A tryptophan on the β-sheet of CyaY, a bacterial iron-sulfur cluster assembly protein, marks the site considered here, together with aliphatic side chains, histidines and bordering loops.

The target sequence: MEETEFNTLAEATLARIERALDACAADIDYELQAGGVLELEFGDGSKIIINRHAAAREIWVAARSGGFHFRHEDGRWIGTRDGAELFEALGRLASDQAGEAVSFA

The starting nanobody: EVQLVESGGGVVQPGGSLRLSCAASGFASDFLWMYWYRQAAGIERELIASIDSGGRTYYVDSVKGRFTISRDNSENTMYLQMNSLRAEDTGLYYCATYYIRGGGYDQVWGQGTLVTVSS

Predicted complex (target, then binder):
């Protein structure tokens, strides 16, 4: 995948995540940081960091339970170690840190 | 060019204690997340504890109450105090971090330190 194509897909994905957060009832604040890093903050002050890693062609997610890396495969972002789909993984990670069910679907 | 070096591993009897260190070198930037993972023989590496830049800690159930993660930002060092060690705690212990570098965040792993709990 070319870098320009990756950046376009990753930016669209981050925008989709932001829209899901806007629609979410859970107490999750977010901010798009310089360099295209999306920072989520939960009610307990914990964070999830979502960023584009152009050199690797991956979306990276850092959460309190670990770091997770996703590569684009046939219209989806798939975890490089476990094969989990990005939005399912984000739902799990955010639900853990929010203390309530959160969905990004 | 951040490097992580673990130390403090060794052989200890069940019920004993060890203190692991993870020293970061290369620069004095903020580390967003610092993690301890462990890997037993034949098993995938598993997260056991984490600490964020604000000092918030997280532990998996199997170590909660026995292990304490801490960090000394002035020395860019993270610690794992391991008490009440059990045979199942045997494994290779890795530290990892997400840290700020120009243009985003990056990740680095240490090479690991071996902990053996046996009588």
């Amino acid at each position: 995948m070319e870098e320009t194509e990756f950046n376009t897909l990753a930016e669209a994905t981050l925008a989709r995540i932001e829209r899901a957060l806007d629609a979410c009832a859970a107490d999750i604040d977010y901010e798009l940081q310089a360099g295209g890093v999306l920072e989520l903050e939960f009610g307990d002050g914990s964070k999830i960091i979502i960023n584009r890693h152009a050199a690797a062609r991956e979306i990276w997610v850092a959460a309190r339970s670990g770091g997770f890396h996703f590569r684009h495969e046939d219209g989806r972002w798939i975890g490089t170690r476990d094969g989990a789909e990005l939005f399912e993984a984000l739902g799990r990670l955010a639900s853990d840190q929010a203390g309530e069910a959160v969905s990004f679907a | 060019e951040v490097q992580l070096v673990e130390s403090g591993g060794g052989v200890v009897q069940p019920g004993g204690s060890l203190r692991l260190s993870c020293a970061a070198s290369g620069f004095a930037s903020d580390f967003l997340w610092m993690y301890w993972y462990r890997q037993a023989a034949g098993i995938e590496r598993e997260l056991i504890a984490s600490i964020d830049s604000g000092g918030r800690t997280y532990y998996v159930d199997s170590v909660k109450g026995r292990f304490t993660i801490s960090r000394d930002n002035s020395e860019n060092t993270m610690y794992l105090q391991m008490n009440s060690l059990r045979a199942e705690d045997t494994g290779l212990y890795y530290c990892a971090t997400y840290y700020i570098r120009g243009g985003g965040y990056d990740q680095v792993w240490g090479q690991g330190t071996l902990v053996t709990v046996s009588s």

All structures and outcomes are a computer model's assessment of the interface, not measurements. Numbering is sequential along each chain rather than by an antibody scheme, and mutated residues always belong to the nanobody.

The first design changes Trp33 to Met in CDR1 and Ile100 to Arg in CDR3. Trp33 rests against target Ala62, Ala63 and Arg64, while Ile100 has no steady partner. Predicted binding is much stronger, and this becomes the baseline. Met33 keeps only the Arg64 contact, and Arg100 hydrogen-bonds to target Gln33. That bond may contribute, but the paired mutations cannot be separated here.

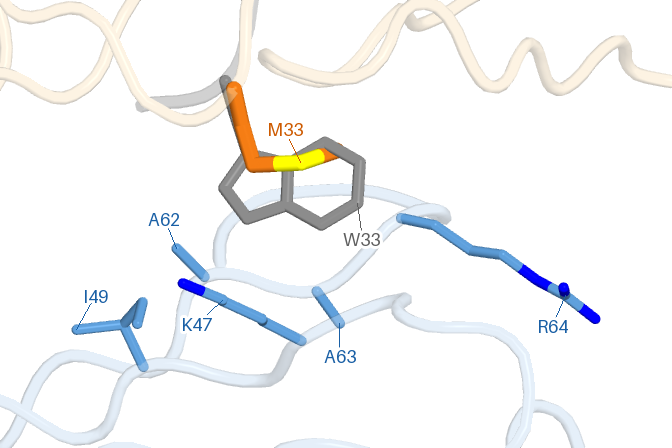
Trp33 to Met, with the old side chain gray, the new one orange, and target residues including Ala62, Ala63 and Arg64 blue. These views use one predicted model apiece and draw its polar contacts as dashes; the text goes by what most predictions agree on, which may be fewer bonds.

Tyr105 to Val alters a CDR3 residue that covers target Val37 and Ile49 and bonds through its backbone to Asn51. The mutation is expected to reduce affinity sharply. No reliable pose emerges, perhaps because valine is too short to cover this hydrophobic patch.

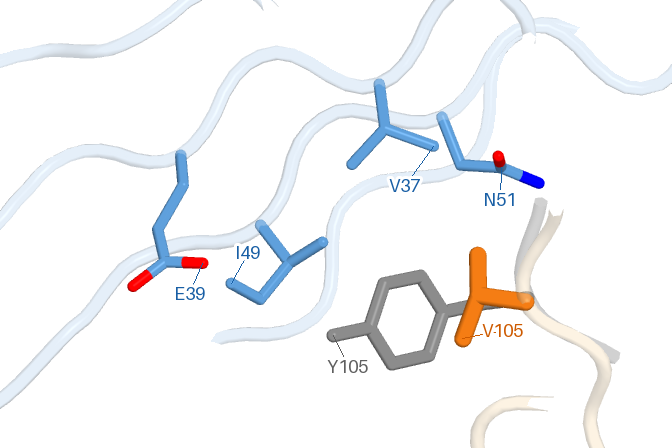
Tyr105 to Val, overlaid on the baseline pose near target Val37, Ile49 and Asn51.

Another CDR3 design pairs Tyr98 to Phe with Asp106 to Phe. Tyr98 touches target Trp60, Ala62 and Gly67 and hydrogen-bonds to His69; Asp106 bonds to target His53. Predicted binding is much weaker. The pose is uncertain, but neither new side chain can form those bonds.

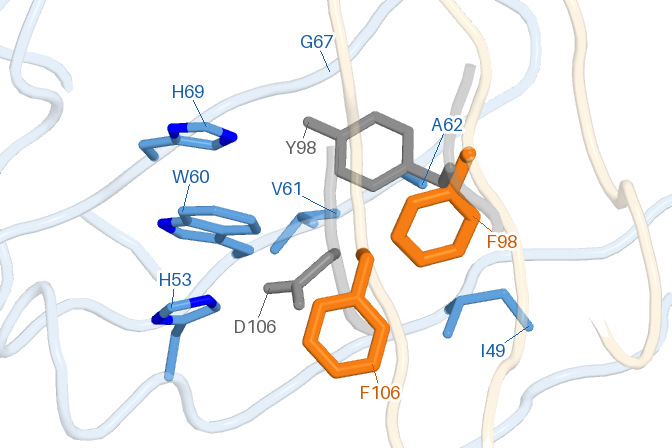
Tyr98 to Phe and Asp106 to Phe, overlaid on the baseline pose near target His53, Trp60 and His69.

Combining Tyr98 to Phe with Tyr105 to Phe removes the hydroxyls from the rings on target Trp60 and Val37, respectively. Expected affinity falls steeply. Phe105 keeps its contacts, whereas Phe98 loses Trp60 and His69, which bonds to nanobody Gln107 instead. Position 98 is the likelier cause.

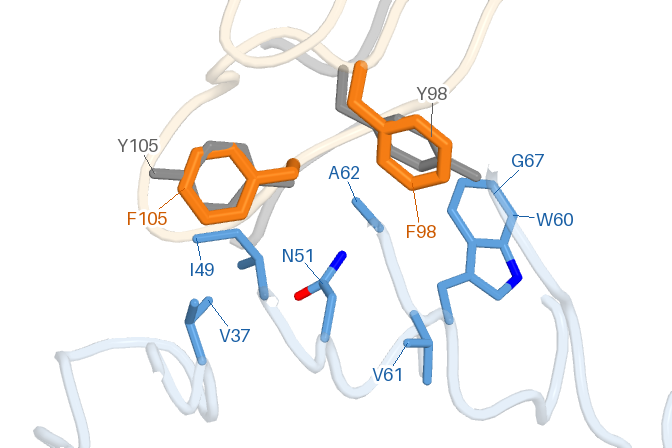
Tyr105 to Phe and Tyr98 to Phe, with target Val37, Ile49, Trp60 and Ala62.

Tyr105 to Phe next accompanies Gly103 to Ile, at a glycine that grazes target Ala34, Gly35 and Val37. Predicted binding is essentially unchanged, and the baseline stays. Ile103 meets Gly35, and Phe105 adds packing against target Asn51 and Trp60. The hydroxyl at 105 appears dispensable, further implicating position 98 in the preceding design.

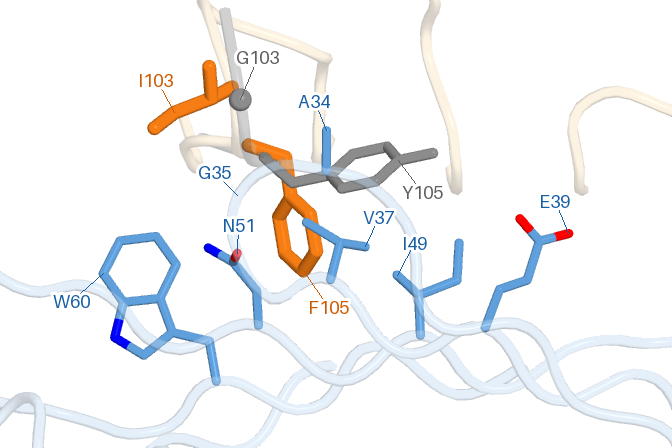
Tyr105 to Phe and Gly103 to Ile, with target Gly35, Val37, Ile49 and Trp60.

Arg100 to Thr and Asp106 to Glu replace the hydrogen-bond partners of target Gln33 and His53. Together they are expected to reduce affinity greatly. The nanobody cannot be placed with confidence. Threonine may fall short of Gln33, and glutamate, though still acidic, may be too long to suit His53.

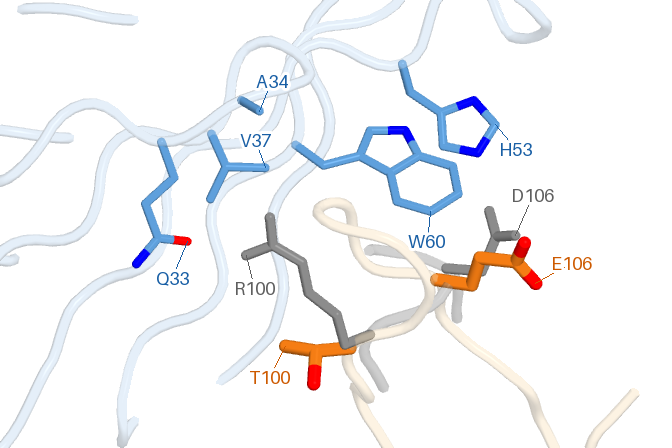
Arg100 to Thr and Asp106 to Glu, overlaid on the baseline pose near target Gln33 and His53.

Ser50 to Asn in CDR2 comes with Gly104 to Phe in CDR3. The serine bonds to the backbone of target Arg64; the glycine brushes target Val37 and Asn51. Expected affinity holds level, and neither mutation is kept. Asn50 touches Arg64 without that bond, Phe104 reaches target His53, and nanobody Met33 shifts from Arg64 to target Lys47, Ala62 and Ala63. Gains and losses may cancel.

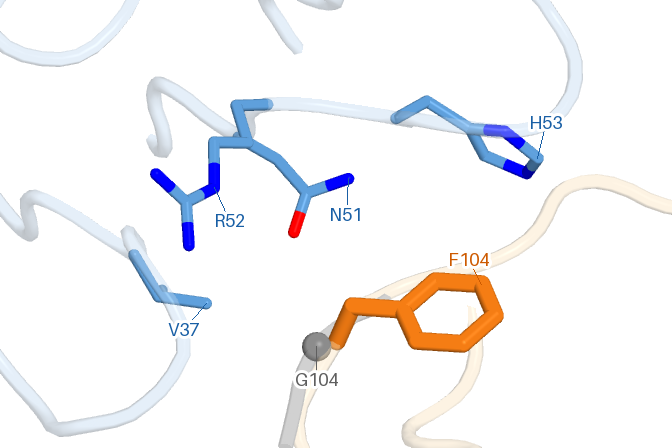
Gly104 to Phe, with target Val37, Asn51 and His53.

Arg100 to Phe and Asp106 to Tyr put rings in place of the polar groups bonded to target Gln33 and His53. Predicted binding is weaker. Phe100 finds no stable partner, and Tyr106 simply leans on His53. This packing and a new bond from nanobody Gln107 to target His69 seem to compensate only partly.

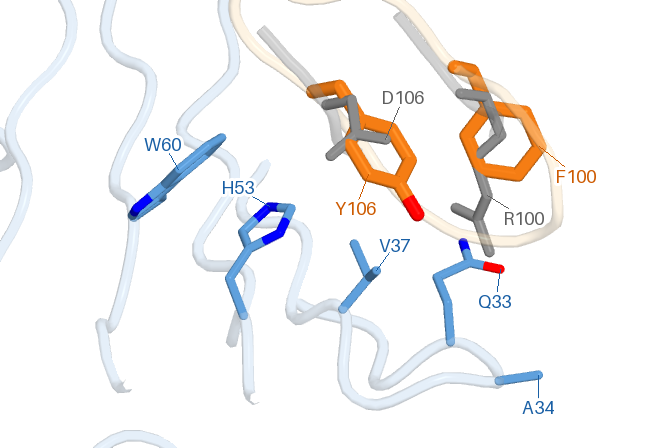
Asp106 to Tyr and Arg100 to Phe, with target Gln33, His53 and Trp60.

Met33 to Tyr and Tyr105 to Asn change the residue on target Arg64 and the ring over target Val37 and Ile49. A large loss of affinity is predicted. The nanobody docks differently, with Tyr33 at target Trp60 and His69 and Asn105 scarcely engaged. Losing the ring at 105 may release the original pose.

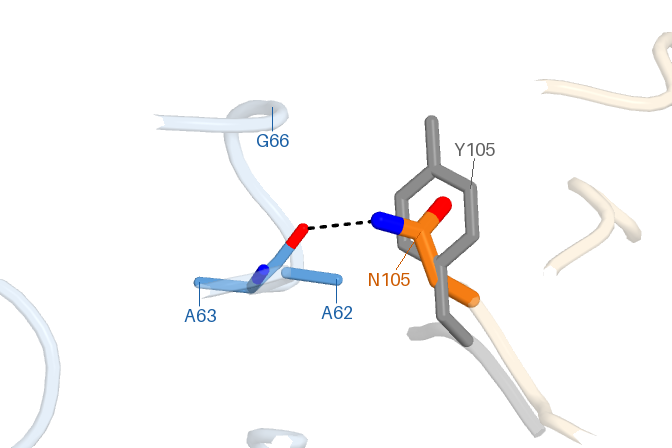
Tyr105 to Asn near target Ala62, Ala63 and Gly66, with the baseline overlaid on the new pose.

Leu32 to Asn makes a CDR1 side chain on target Ile49 polar. Predicted binding is much weaker, with no dependable pose. In this baseline, with Met33 alongside, leucine's hydrophobic contact appears hard to spare.

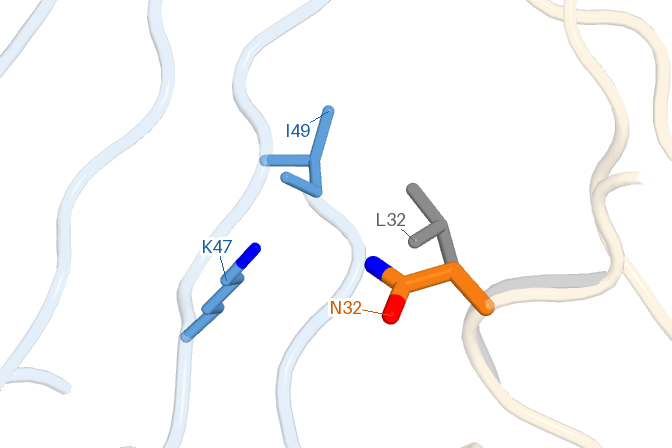
Leu32 to Asn, overlaid on the baseline pose near target Lys47 and Ile49.

Met33 to Asp and Gln107 to Val alter residues lying against target Arg64 and Trp60, respectively. The pair is expected to reduce affinity markedly. The pose changes, bringing Asp33 to Trp60 and Val107 to target Ile49. Either shorter side chain may fail to support the former arrangement.

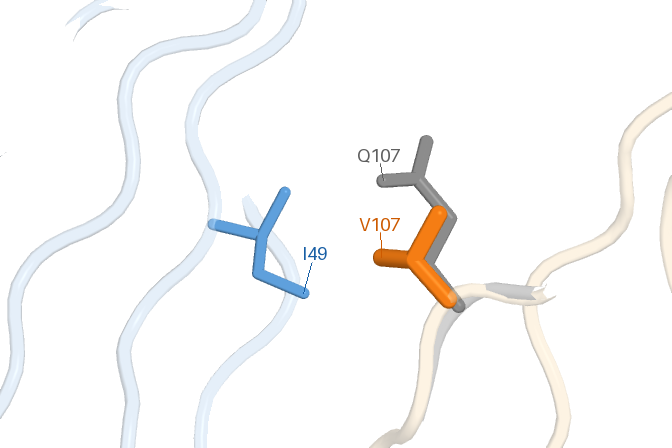
Gln107 to Val near target Ile49, with the baseline overlaid on the new pose.

Arg100 to Val joins Gly103 to Asn, changing the partner of target Gln33 and the glycine beside target Ala34 and Gly35. Modelled binding is far weaker, and no convincing pose forms. Valine's side chain cannot hydrogen-bond, and asparagine may add a cost of its own.

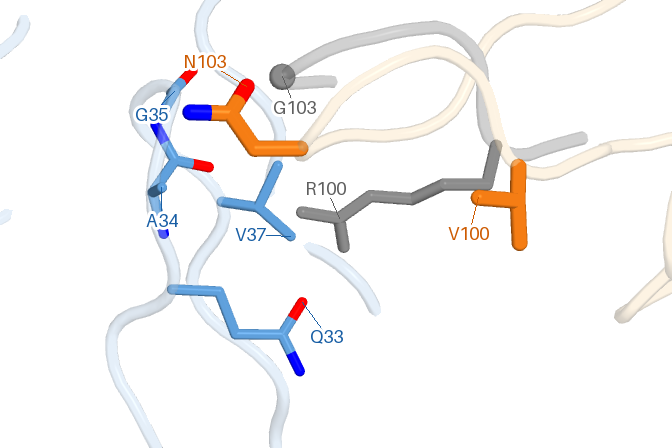
Arg100 to Val and Gly103 to Asn, overlaid on the baseline pose near target Gln33, Ala34 and Gly35.

Arg101 to Ser shortens a CDR3 residue with no lasting target contact. It is expected to enhance affinity and enters the baseline. Serine has no steady partner either, so the contacts do not explain the gain.

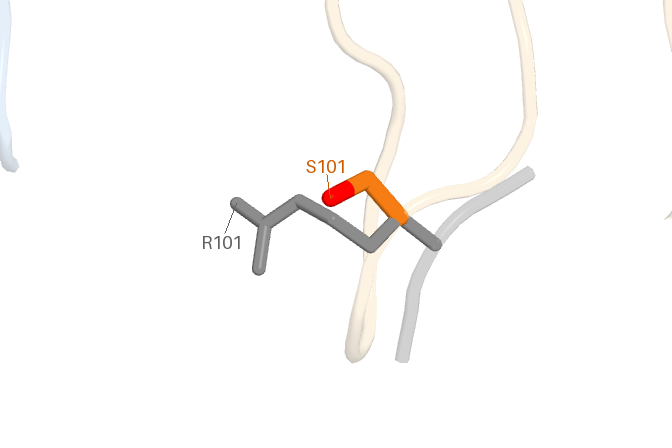
Arg101 to Ser, with no target residue close enough to draw.

Met33 to Leu and Tyr35 to Leu both fall in CDR1. Met33 touches target Arg64, while Tyr35 rests on target Gly66 and bonds to the backbone there and at Ala63. Predicted binding is weaker. Leu33 makes only glancing contact, and Leu35 keeps Gly66 without the hydrogen bonds. Either loss could be responsible.

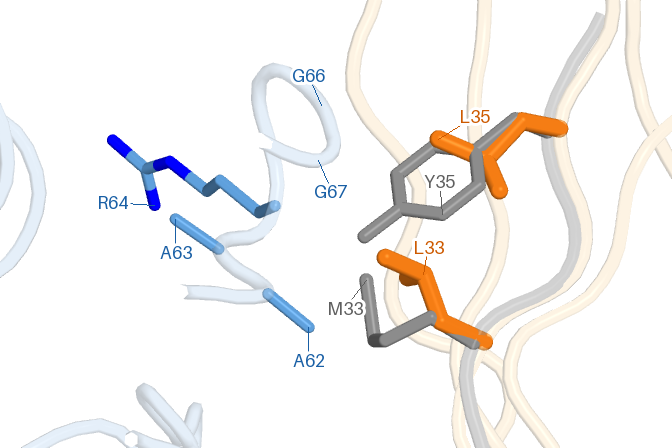
Tyr35 to Leu and Met33 to Leu, with target Ala63, Arg64 and Gly66.

Tyr35 to Asn and Gln107 to Phe replace that same backbone-binding tyrosine and the glutamine on target Trp60. Expected affinity drops sharply. In a different pose, Asn35 skims target His53 and Phe107 occupies target Val37 and Ile49. Asparagine probably lacks tyrosine's reach, and the new ring may compete for the hydrophobic patch.

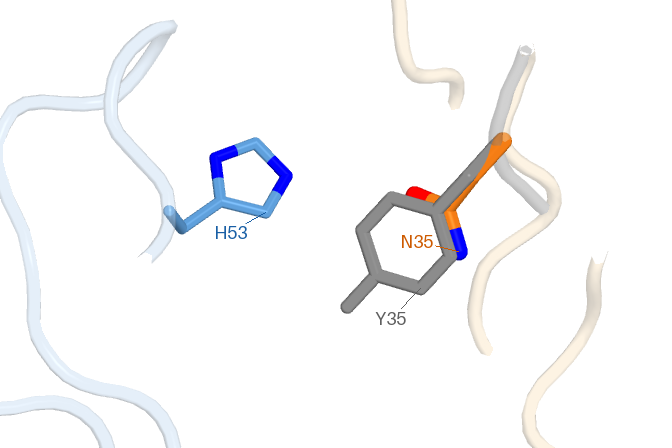
Tyr35 to Asn near target His53, with the baseline overlaid on the new pose.

Leu32 to Asn now comes with Met33 to Trp, at the neighbours touching target Ile49 and Arg64. Predicted binding is stronger, and both mutations join the baseline. Asn32 still touches Ile49. Trp33 spreads over target Ser46, Ala63 and Arg64 and bonds to the backbone of Lys47, while nanobody Arg100 gains a bond to the backbone of target Ala34. Because Asn32 alone fares so poorly, its effect appears to depend on the larger neighbour; whether it helps here or is merely tolerated is unresolved.

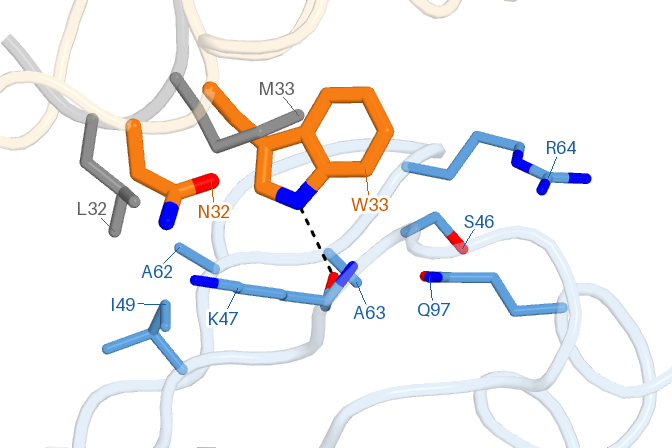
Met33 to Trp and Leu32 to Asn, with target Ser46, Lys47, Ile49, Ala63 and Arg64.

Arg100 to Ile replaces the side chain bonded to target Gln33 and Ala34. It is expected to reduce affinity and is not kept. Ile100 makes no steady contact, and this isolated change suggests that arginine's reach and hydrogen bonds matter.

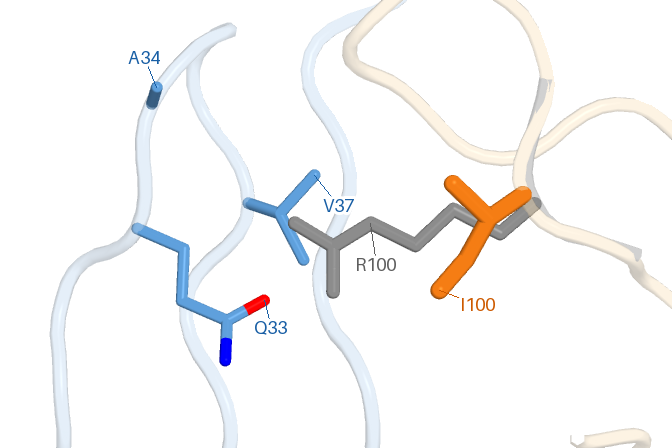
Arg100 to Ile, with target Gln33, Ala34 and Val37.

The best design overall carries Leu32 to Asn, Ile100 to Arg and Arg101 to Ser, with Trp33 as at the start. Its interface is confidently modelled, and its predicted binding is much stronger than the starting nanobody's.

Its sequence: EVQLVESGGGVVQPGGSLRLSCAASGFASDFNWMYWYRQAAGIERELIASIDSGGRTYYVDSVKGRFTISRDNSENTMYLQMNSLRAEDTGLYYCATYYRSGGGYDQVWGQGTLVTVSS

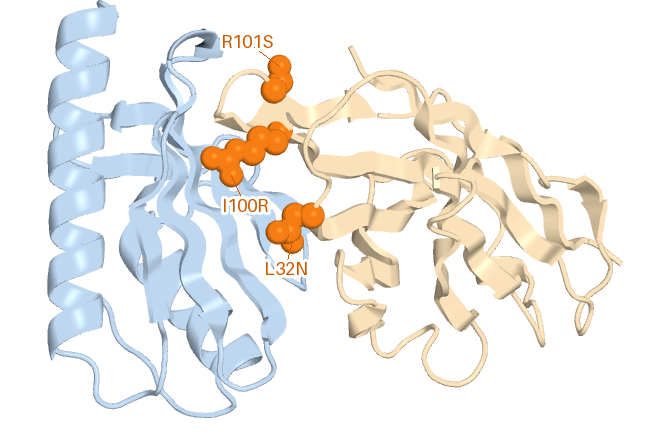
The final complex, with the target pale blue, the nanobody pale orange and side chains that differ from the start as orange spheres.

Against CyaY, the predictions favor aromatic rings laid on the sheet and supported by hydrogen bonds. Nanobody Tyr98 meets target Trp60 and His69, apparently needing its hydroxyl, whereas tyrosine or phenylalanine at 105 can cover target Val37 and Ile49. In CDR1, Trp33 and Tyr35 combine packing with bonds to the target backbone. Nanobody Arg100, Asp106 and Gln107 engage target Gln33, His53 and Trp60, respectively, and serine is preferred to arginine at 101. The predictions disfavor small side chains at 105, nonpolar ones at 100, Asn32 beside Met33, and combinations that strip the hydrogen-bonding groups from 35, 98 or 106.